# Reading a minibinder's interface with a TetR-type regulator

The target is a Sphingomonadales protein containing a TetR C-terminal domain of the Proteobacteria type.

Target sequence: MYARYGSKKLLFEAVILREIEDRLSFLEQHVPEHGDVRPELEELSDELLSWMLTDIHVALERVVMAEAARFPALARNLYEFGVGRTTRLVAEVLRKAEERGEIRVSDANFAAEQFISSVILSPFRRAALGVGVTSHNETSSARMRQAVDLFVYGCRPSQKGSHP

Starting design, 80 residues: GQEWKKVIKNFDYPMDAFDYALEKIEEEAESELERFRYIRQASFIVAKLFLERGEKGDAQVFELAGKITAEIVEKLEAEQ

The two are predicted to dock like this:
Amino acid sequence: MYARYGSKKLLFEAVILREIEDRLSFLEQHVPEHGDVRPELEELSDELLSWMLTDIHVALERVVMAEAARFPALARNLYEFGVGRTTRLVAEVLRKAEERGEIRVSDANFAAEQFISSVILSPFRRAALGVGVTSHNETSSARMRQAVDLFVYGCRPSQKGSHP
Amino acid sequence: GQEWKKVIKNFDYPMDAFDYALEKIEEEAESELERFRYIRQASFIVAKLFLERGEKGDAQVFELAGKITAEIVEKLEAEQ
């Protein structure tokens, strides 16, 4: 039993880390800097969804979920390696947008978690459950843009006495 | 030897076949090199089983597992 768990854990950890590292390293070094938060978030989301909504990565998510209860340390480490790094990327985009006055957030990390959960992880979860698509196409891109619009509108700065 | 290779082809679900293979490999392998050689074989067999079911994502996962273990085998062979 212990030897089986150790070998399986190490093998899947190696598979997952190989698939994730190159993508996230690239995104961390090529963070969009348009000076406009909407296209910055859309570009980042297109890149993430194009990578995540593939047959192999959806299958890898199913493996992680199936093994999480048996190997909680593995699940935690892979979460930090993928989702945690992505959260920091989005939080930095949001902080810069706030410095530019485009949005107002009280907690950039929390706002990034909300963004990732709704825009990125929701369609990924649907794909993993077999009720979504494993391809980032025109439909998923249009939905992503709608989700970005909703998020950015929700983060808009307050304007004193201003109403249409 | 290596009866597990014949047994795993009869499983209803290829992930269960892989779990069984890993258990038998741990019982049978006498060295790290032999263990990874067996894991490599099991990975590719299970990839084929997933592919035969039309489960391309799972097949790709196990193909990559096979390639990673092949790299490990090559390194261990070079160290002998």
């Amino acid at each position: 039993m212990y030897a089986r768990y150790g070998s399986k854990k190490l093998l899947f950890e190696a598979v997952i880390l190989r698939e994730i590292e190159d993508r996230l390293s690239f995104l961390e070094q090529h963070v969009p800097e348009h000076g406009d938060v909407r296209p910055e978030l859309e570009e980042l989301s297109d890149e993430l969804l194009s990578w995540m909504l593939t047959d192999i990565h959806v299958a890898l998510e199913r493996v992680v979920m199936a093994e999480a209860a048996r190997f909680p340390a593995l699940a935690r480490n892979l979460y930090e390696f993928g989702v945690g790094r992505t959260t920091r990327l989005v939080a930095e985009v949001l902080r810069k947008a706030e410095e530019r006055g485009e949005i107002r957030v009280s907690d950039a990390n929390f706002a990034a978690e909300q963004f990732i959960s709704s825009v990125i992880l929701s369609p990924f979860r649907r794909a993993a459950l077999g009720v979504g698509v494993t391809s980032h196409n025109e439909t998923s891109s249009a939905r992503m843009r709608q989700a970005v619009d909703l998020f950015v509108y929700g983060c808009r700065p307050s304007q004193k006495g201003s109403h249409p | 030897g290596q009866e597990w290779k014949k047994v795993i082809k009869n499983f209803d679900y290829p992930m269960d076949a892989f779990d069984y293979a890993l258990e038998k490999i741990e019982e049978e392998a006498e060295s790290e090199l032999e263990r990874f050689r067996y894991i490599r074989q099991a990975s590719f067999i299970v990839a084929k089983l997933f592919l035969e079911r039309g489960e391309k994502g799972d097949a790709q996962v196990f193909e990559l597992a096979g390639k990673i273990t092949a790299e490990i085998v090559e390194k261990l062979e070079a160290e002998q």

The binder sits against a mostly helical site, chiefly through its helices 2 and 4. Its M15, F18, V61, F62, A65 and I68 cover a hydrophobic patch that includes target L11, F12, V15 and L60. Nearby, binder D19 and E71 form salt bridges with target K8 and R18, respectively.

All structures and outcomes here are computed, and none has been checked by experiment. Each mutant is built on the running best and compared with it. Swaps are always in the binder, and carry forward only where stated.

## Helix 2 and the surface around target R18

Mutant 1 swaps E to N at position 23, which grazes target R4, and E to W at position 71, the partner of target R18. Does predicted binding go up, down or stay flat?

Result: Down, sharply. No reliable pose emerges. Tryptophan cannot make the salt bridge, a plausible cause, though the swaps are not separated here.

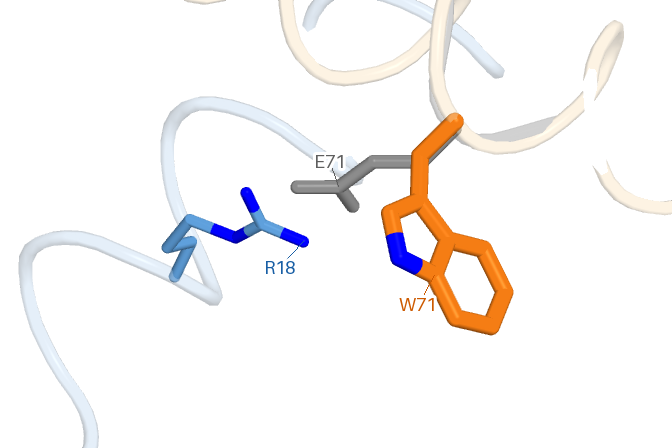
E to W at position 71 near target R18, overlaid on the earlier pose, with the old side chain gray, the new one orange and target residues blue. Each close-up shows one of several predicted models, with close polar atoms joined by dashes; a bond that most other predictions lack is treated as absent in the text.

Mutant 2 swaps I to D at position 68, which rests on target A14, V15 and R18. Does this leave predicted binding unchanged?

Result: No, it goes down. Aspartate forms a salt bridge with target R18 but gives up the packing, and binder M15 loses target F12. The charge pair apparently cannot repay the lost hydrophobic contact.

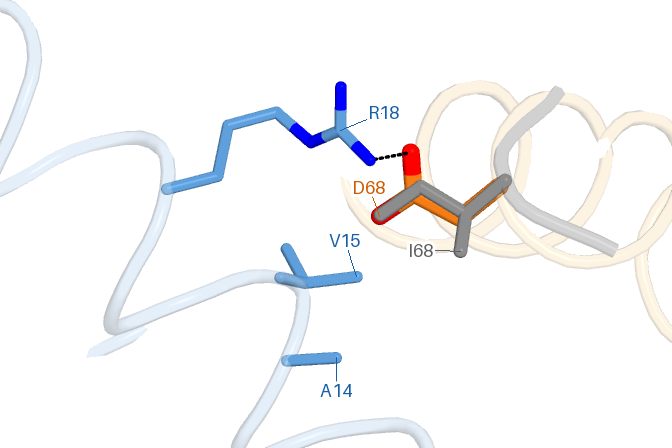
I to D at position 68, with target A14, V15 and R18.

Mutant 3 swaps F to L at position 18, which lies against target L11, and R to E at position 35, which hydrogen-bonds to target S7. Is the binder expected to be less effective?

Result: Yes, far less, and its placement becomes uncertain. The smaller hydrophobic side chain, the reversed charge or both could be responsible.

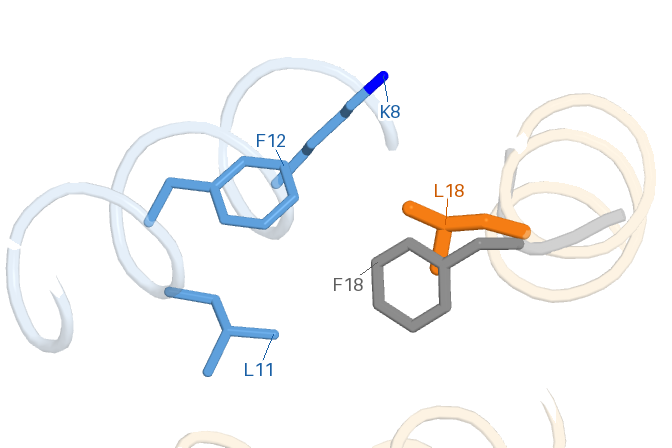
F to L at position 18, overlaid on the earlier pose, with target K8, L11 and F12.

Mutant 4 swaps I to T at position 68 and E to Y at position 71, the residues covering target A14 and V15 and flanking R18. Is it predicted to bind more strongly?

Result: No, much more weakly, with no dependable pose. It reduces hydrophobic surface and removes a charge pair together, so neither swap can take sole blame.

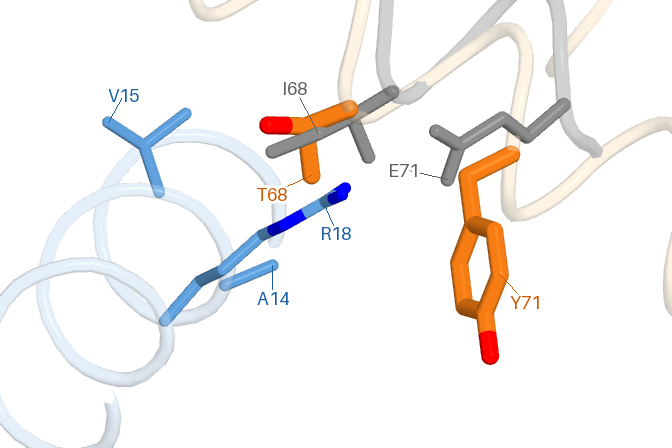
I to T at position 68 and E to Y at position 71, with target A14, V15 and R18.

Mutant 5 swaps E to K at position 26, which has no lasting target contact. Is predicted binding up, down or flat?

Result: Far down, and the complex cannot be placed with confidence. Contacts do not explain this. One possibility is that a positive charge is unwelcome near target R4.

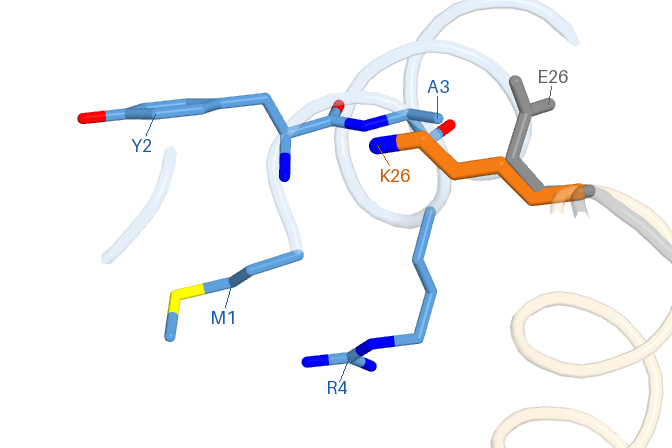
E to K at position 26, overlaid on the earlier pose, with target M1, Y2, A3 and R4.

Mutant 6 swaps only E to I at position 71, the salt bridge partner of target R18. Does computed binding stay the same?

Result: No, it falls steeply, again without a reliable pose. This swap isolates the position. Tryptophan, tyrosine and isoleucine all lack glutamate's charge, suggesting that the salt bridge helps anchor the binder.

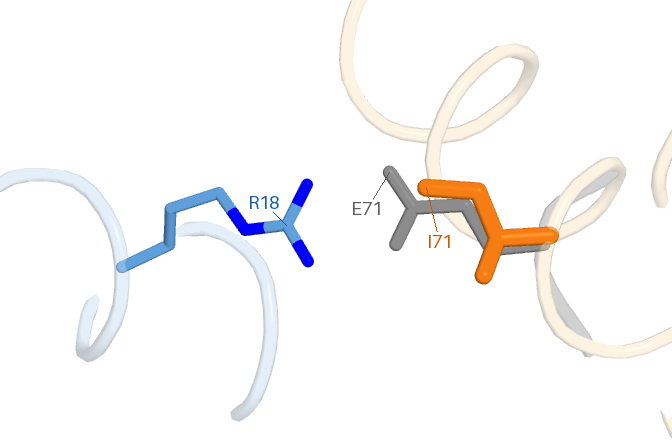
E to I at position 71, overlaid on the earlier pose, with target R18.

## Helix 4 and the contacts around target I56 and K8

Mutant 7 swaps G to A at position 57, which skims target D55, I56 and A59, and V to I at position 61, which contacts target F12 and L60. Does the model make it a less effective binder?

Result: Yes, much less effective, with no trustworthy pose. Each swap adds one carbon, so crowding is plausible, but this pair cannot show where.

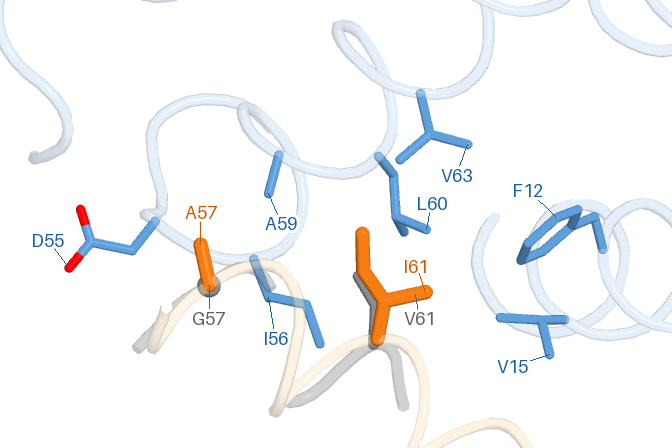
V to I at position 61 and G to A at position 57, with target F12, D55, I56, A59 and L60.

Mutant 8 swaps E to G at position 3, which has no steady target contact, and L to K at position 64, which lies on target V15 and E19. Is stronger binding predicted?

Result: Yes, and this becomes the running best. Lysine keeps both contacts, reaches target I56 and forms a salt bridge with E19, while G3 still makes no steady contact. Lysine's long hydrocarbon stem and charged tip probably suit this mixed surface, although the swaps are not tested apart.

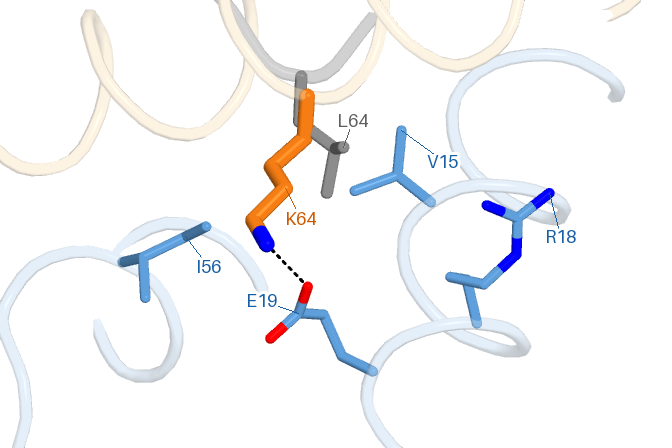
L to K at position 64, with target V15, R18, E19 and I56.

Mutant 9 swaps L to Q at position 22, which leans on target K8. Up, down or flat for predicted binding?

Result: Down, by a lot. Glutamine still touches target K8, and binder I39 gains target L11, so the contacts do not account for the drop. A polar amide may cover lysine's hydrocarbon stem less well than leucine.

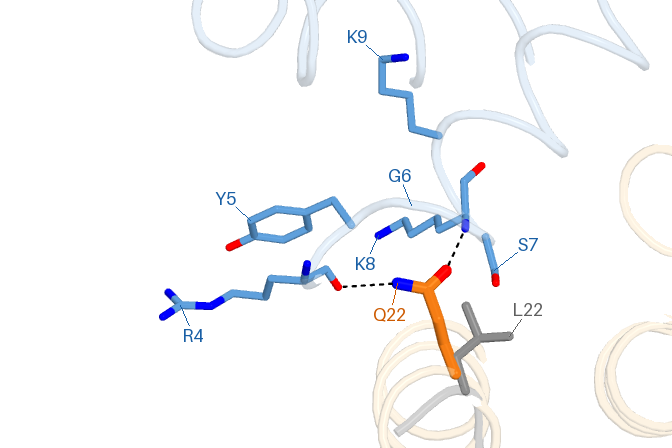
L to Q at position 22, with target residues R4 through K9.

Mutant 10 swaps D to Y at position 58, which brushes target A59, and V to I at position 61, which sits on target F12 and L60. Is modelled binding unchanged?

Result: No, it goes up, and both swaps join the running best. Tyrosine reaches target V63, and isoleucine adds target I56 and A59 to its contacts. Binder F18 also gains target K8, and binder K56 gains target D55. Broader hydrophobic coverage is the likely reason, with credit undivided. Isoleucine can evidently fit here, which casts suspicion on A57 in mutant 7.

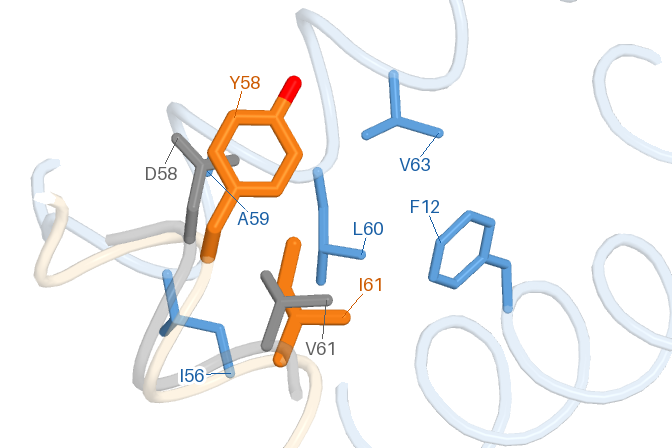
V to I at position 61 and D to Y at position 58, with target F12, I56, A59, L60 and V63.

Mutant 11 swaps K to R at position 56, which touches target D55. Is predicted binding less effective?

Result: No, it is about equally effective, and the running best stands. Arginine keeps the contact and adds a salt bridge with target D55. Water may compete for this charge pair, leaving little net gain.

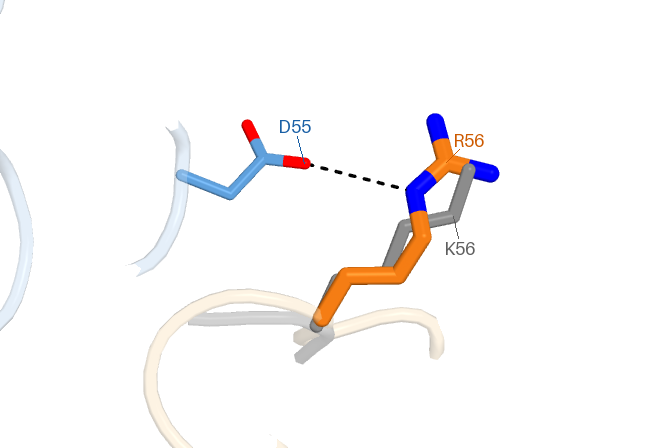
K to R at position 56, with target D55.

Mutant 12 swaps K to R at position 48, which lacks a steady target contact, and Q to E at position 60, which packs against target I56 and hydrogen-bonds to its backbone. Is it expected to bind more strongly?

Result: No, it appears comparable and is not kept. R48 still has no steady contact, and E60 retains the packing without the hydrogen bond, suggesting that this bond is dispensable.

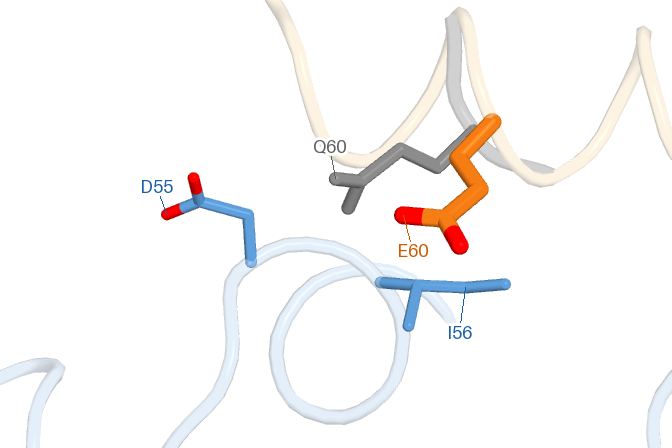
Q to E at position 60, with target D55 and I56.

Mutant 13 swaps A to I at position 65, which faces and touches target L11. Does computed binding rise, fall or stay flat?

Result: It rises, giving a new running best. The partner is still target L11, and the larger hydrophobic side chain probably fills the space beside it more completely.

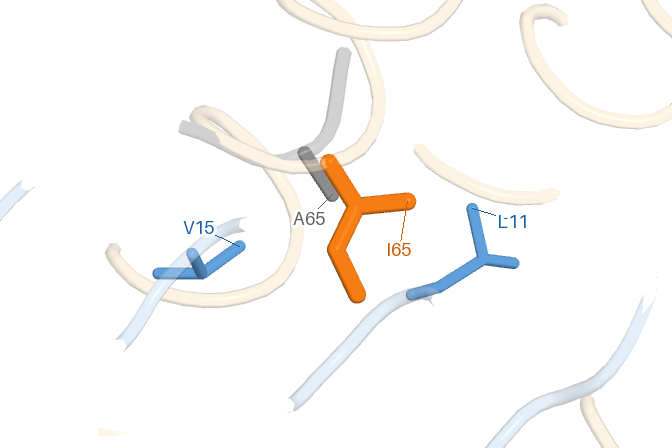
A to I at position 65, with target L11 and V15.

Mutant 14 swaps G to V at position 57, which only grazes target D55, I56 and A59. Does predicted binding hold steady?

Result: No, it drops sharply. Valine presses on target D55 and I56, and binder I39 gains target L11, but binder M15, F36 and K56 lose target F12, Y2 and D55, respectively. Together with mutant 7, this suggests that a side chain here wedges the partners out of their close fit.

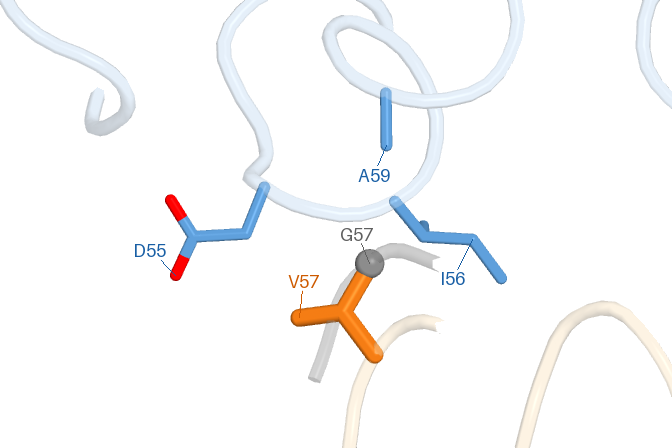
G to V at position 57, with target D55, I56 and A59.

## The target's N-terminal loop and first helix

Mutant 15 swaps D to A at position 19, which packs against target K8 and pairs with its charge, and R to H at position 35, which now only skims target G6. Is the binder predicted to be less effective?

Result: Yes, far less, and the pose shifts. A19 merely brushes target F71, and H35 meets target Y2. Binder M15 moves from target F12 to E67, binder F18 trades target K8 and L11 for F12, and binder D16 pairs with target R70. Losing the K8 salt bridge may let the binder slide, though H35 could contribute.

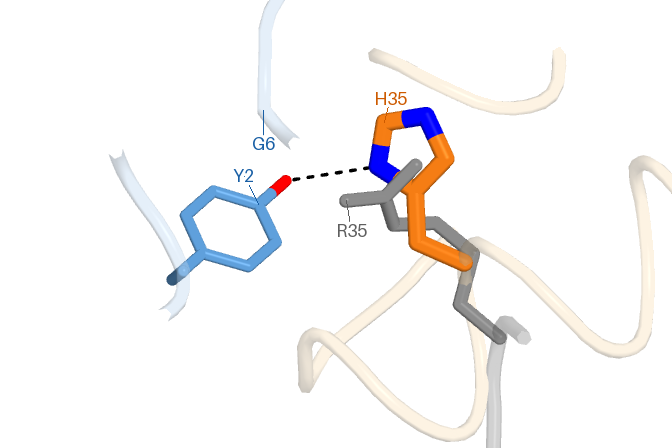
R to H at position 35, with target Y2 and G6.

Mutant 16 swaps I to A at position 65, on target L11, and I to R at position 72, which rests on target Y2 and Y5. Is tighter binding predicted?

Result: No, it appears weaker. Alanine still touches target L11, but arginine finds no steady partner. Binder F36 loses target Y5 and binder L76 loses target Y2, while binder E26 gains target A3. Undoing mutant 13's gain probably costs something, and loosening the tyrosine contacts may too.

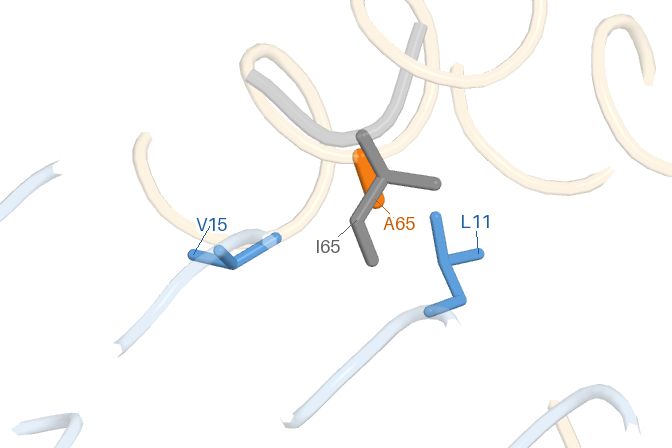
I to A at position 65, with target L11 and V15.

Mutant 17 swaps K to Y at position 64, which contacts target V15, E19 and I56 and forms a salt bridge with E19. Is expected binding up, down or flat?

Result: Down. Tyrosine lies on target V15, R18 and E19 and hydrogen-bonds to E19, and binder I65 gains target F12. These contacts apparently do not replace the salt bridge and the reach to target I56, both of which leucine also lacks.

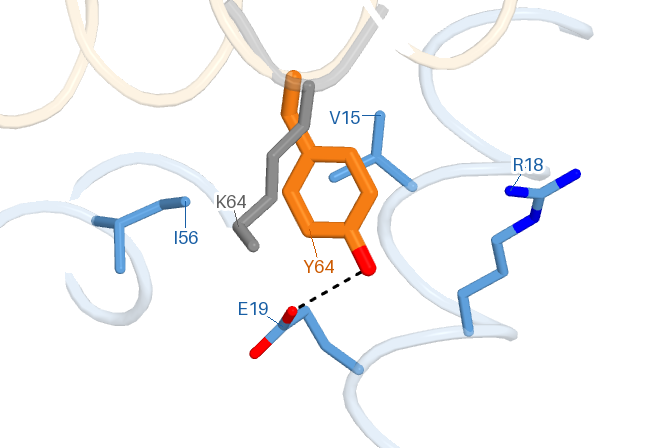
K to Y at position 64, with target V15, R18, E19 and I56.

Mutant 18 swaps D to L at position 19, the charge partner of target K8, and I to R at position 39, which lightly touches target L11. Is predicted binding unaffected?

Result: No, it falls a long way. Leucine touches target K8 without a salt bridge, arginine only grazes target S7, and binder F36 and L76 both lose target Y2. Both mutants lacking D19 fare badly, which points to its charge, but each carries a second swap.

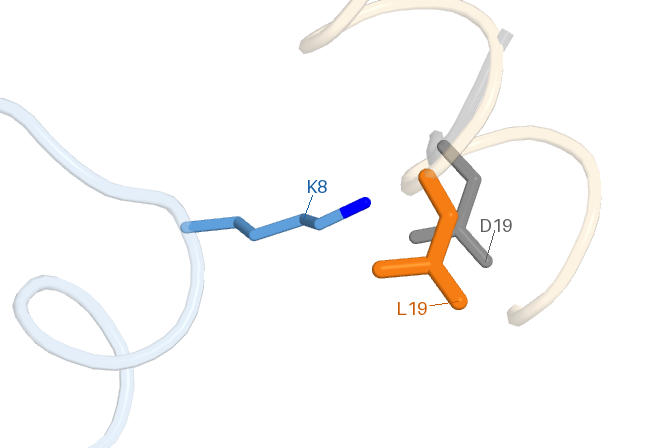
D to L at position 19, with target K8.

## What this target wants from a binder

The overall best is mutant 13, predicted to bind far better than the start. It carries E to G at position 3, D to Y at position 58, V to I at position 61, L to K at position 64 and A to I at position 65.

Final design: GQGWKKVIKNFDYPMDAFDYALEKIEEEAESELERFRYIRQASFIVAKLFLERGEKGYAQIFEKIGKITAEIVEKLEAEQ

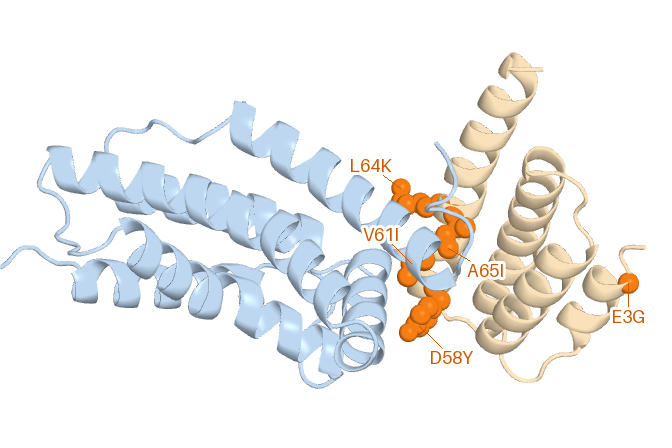
The final complex, with the target pale blue, the binder pale orange and side chains that differ from the start as orange spheres.

The predictions favor a well-filled hydrophobic center. Binder I61, I65 and I68, supported by M15, F18 and F62, cover target L11, F12, A14, V15, I56 and L60. Binder Y58 extends this to target V63, L22 covers target K8, and F36, I72 and L76 meet the target's N-terminal tyrosines.

Around that center, they favor complementary charges: an acid at binder position 71 for target R18, lysine at 64 for target E19 and, less certainly, an acid at 19 for target K8. Binder positions 56 and 60 tolerate the similar residues tried.

They disfavor anything larger than glycine at binder position 57, polar replacements at 22 or 68, and lysine at 26. Above all, they argue against giving up hydrophobic packing merely to add a salt bridge.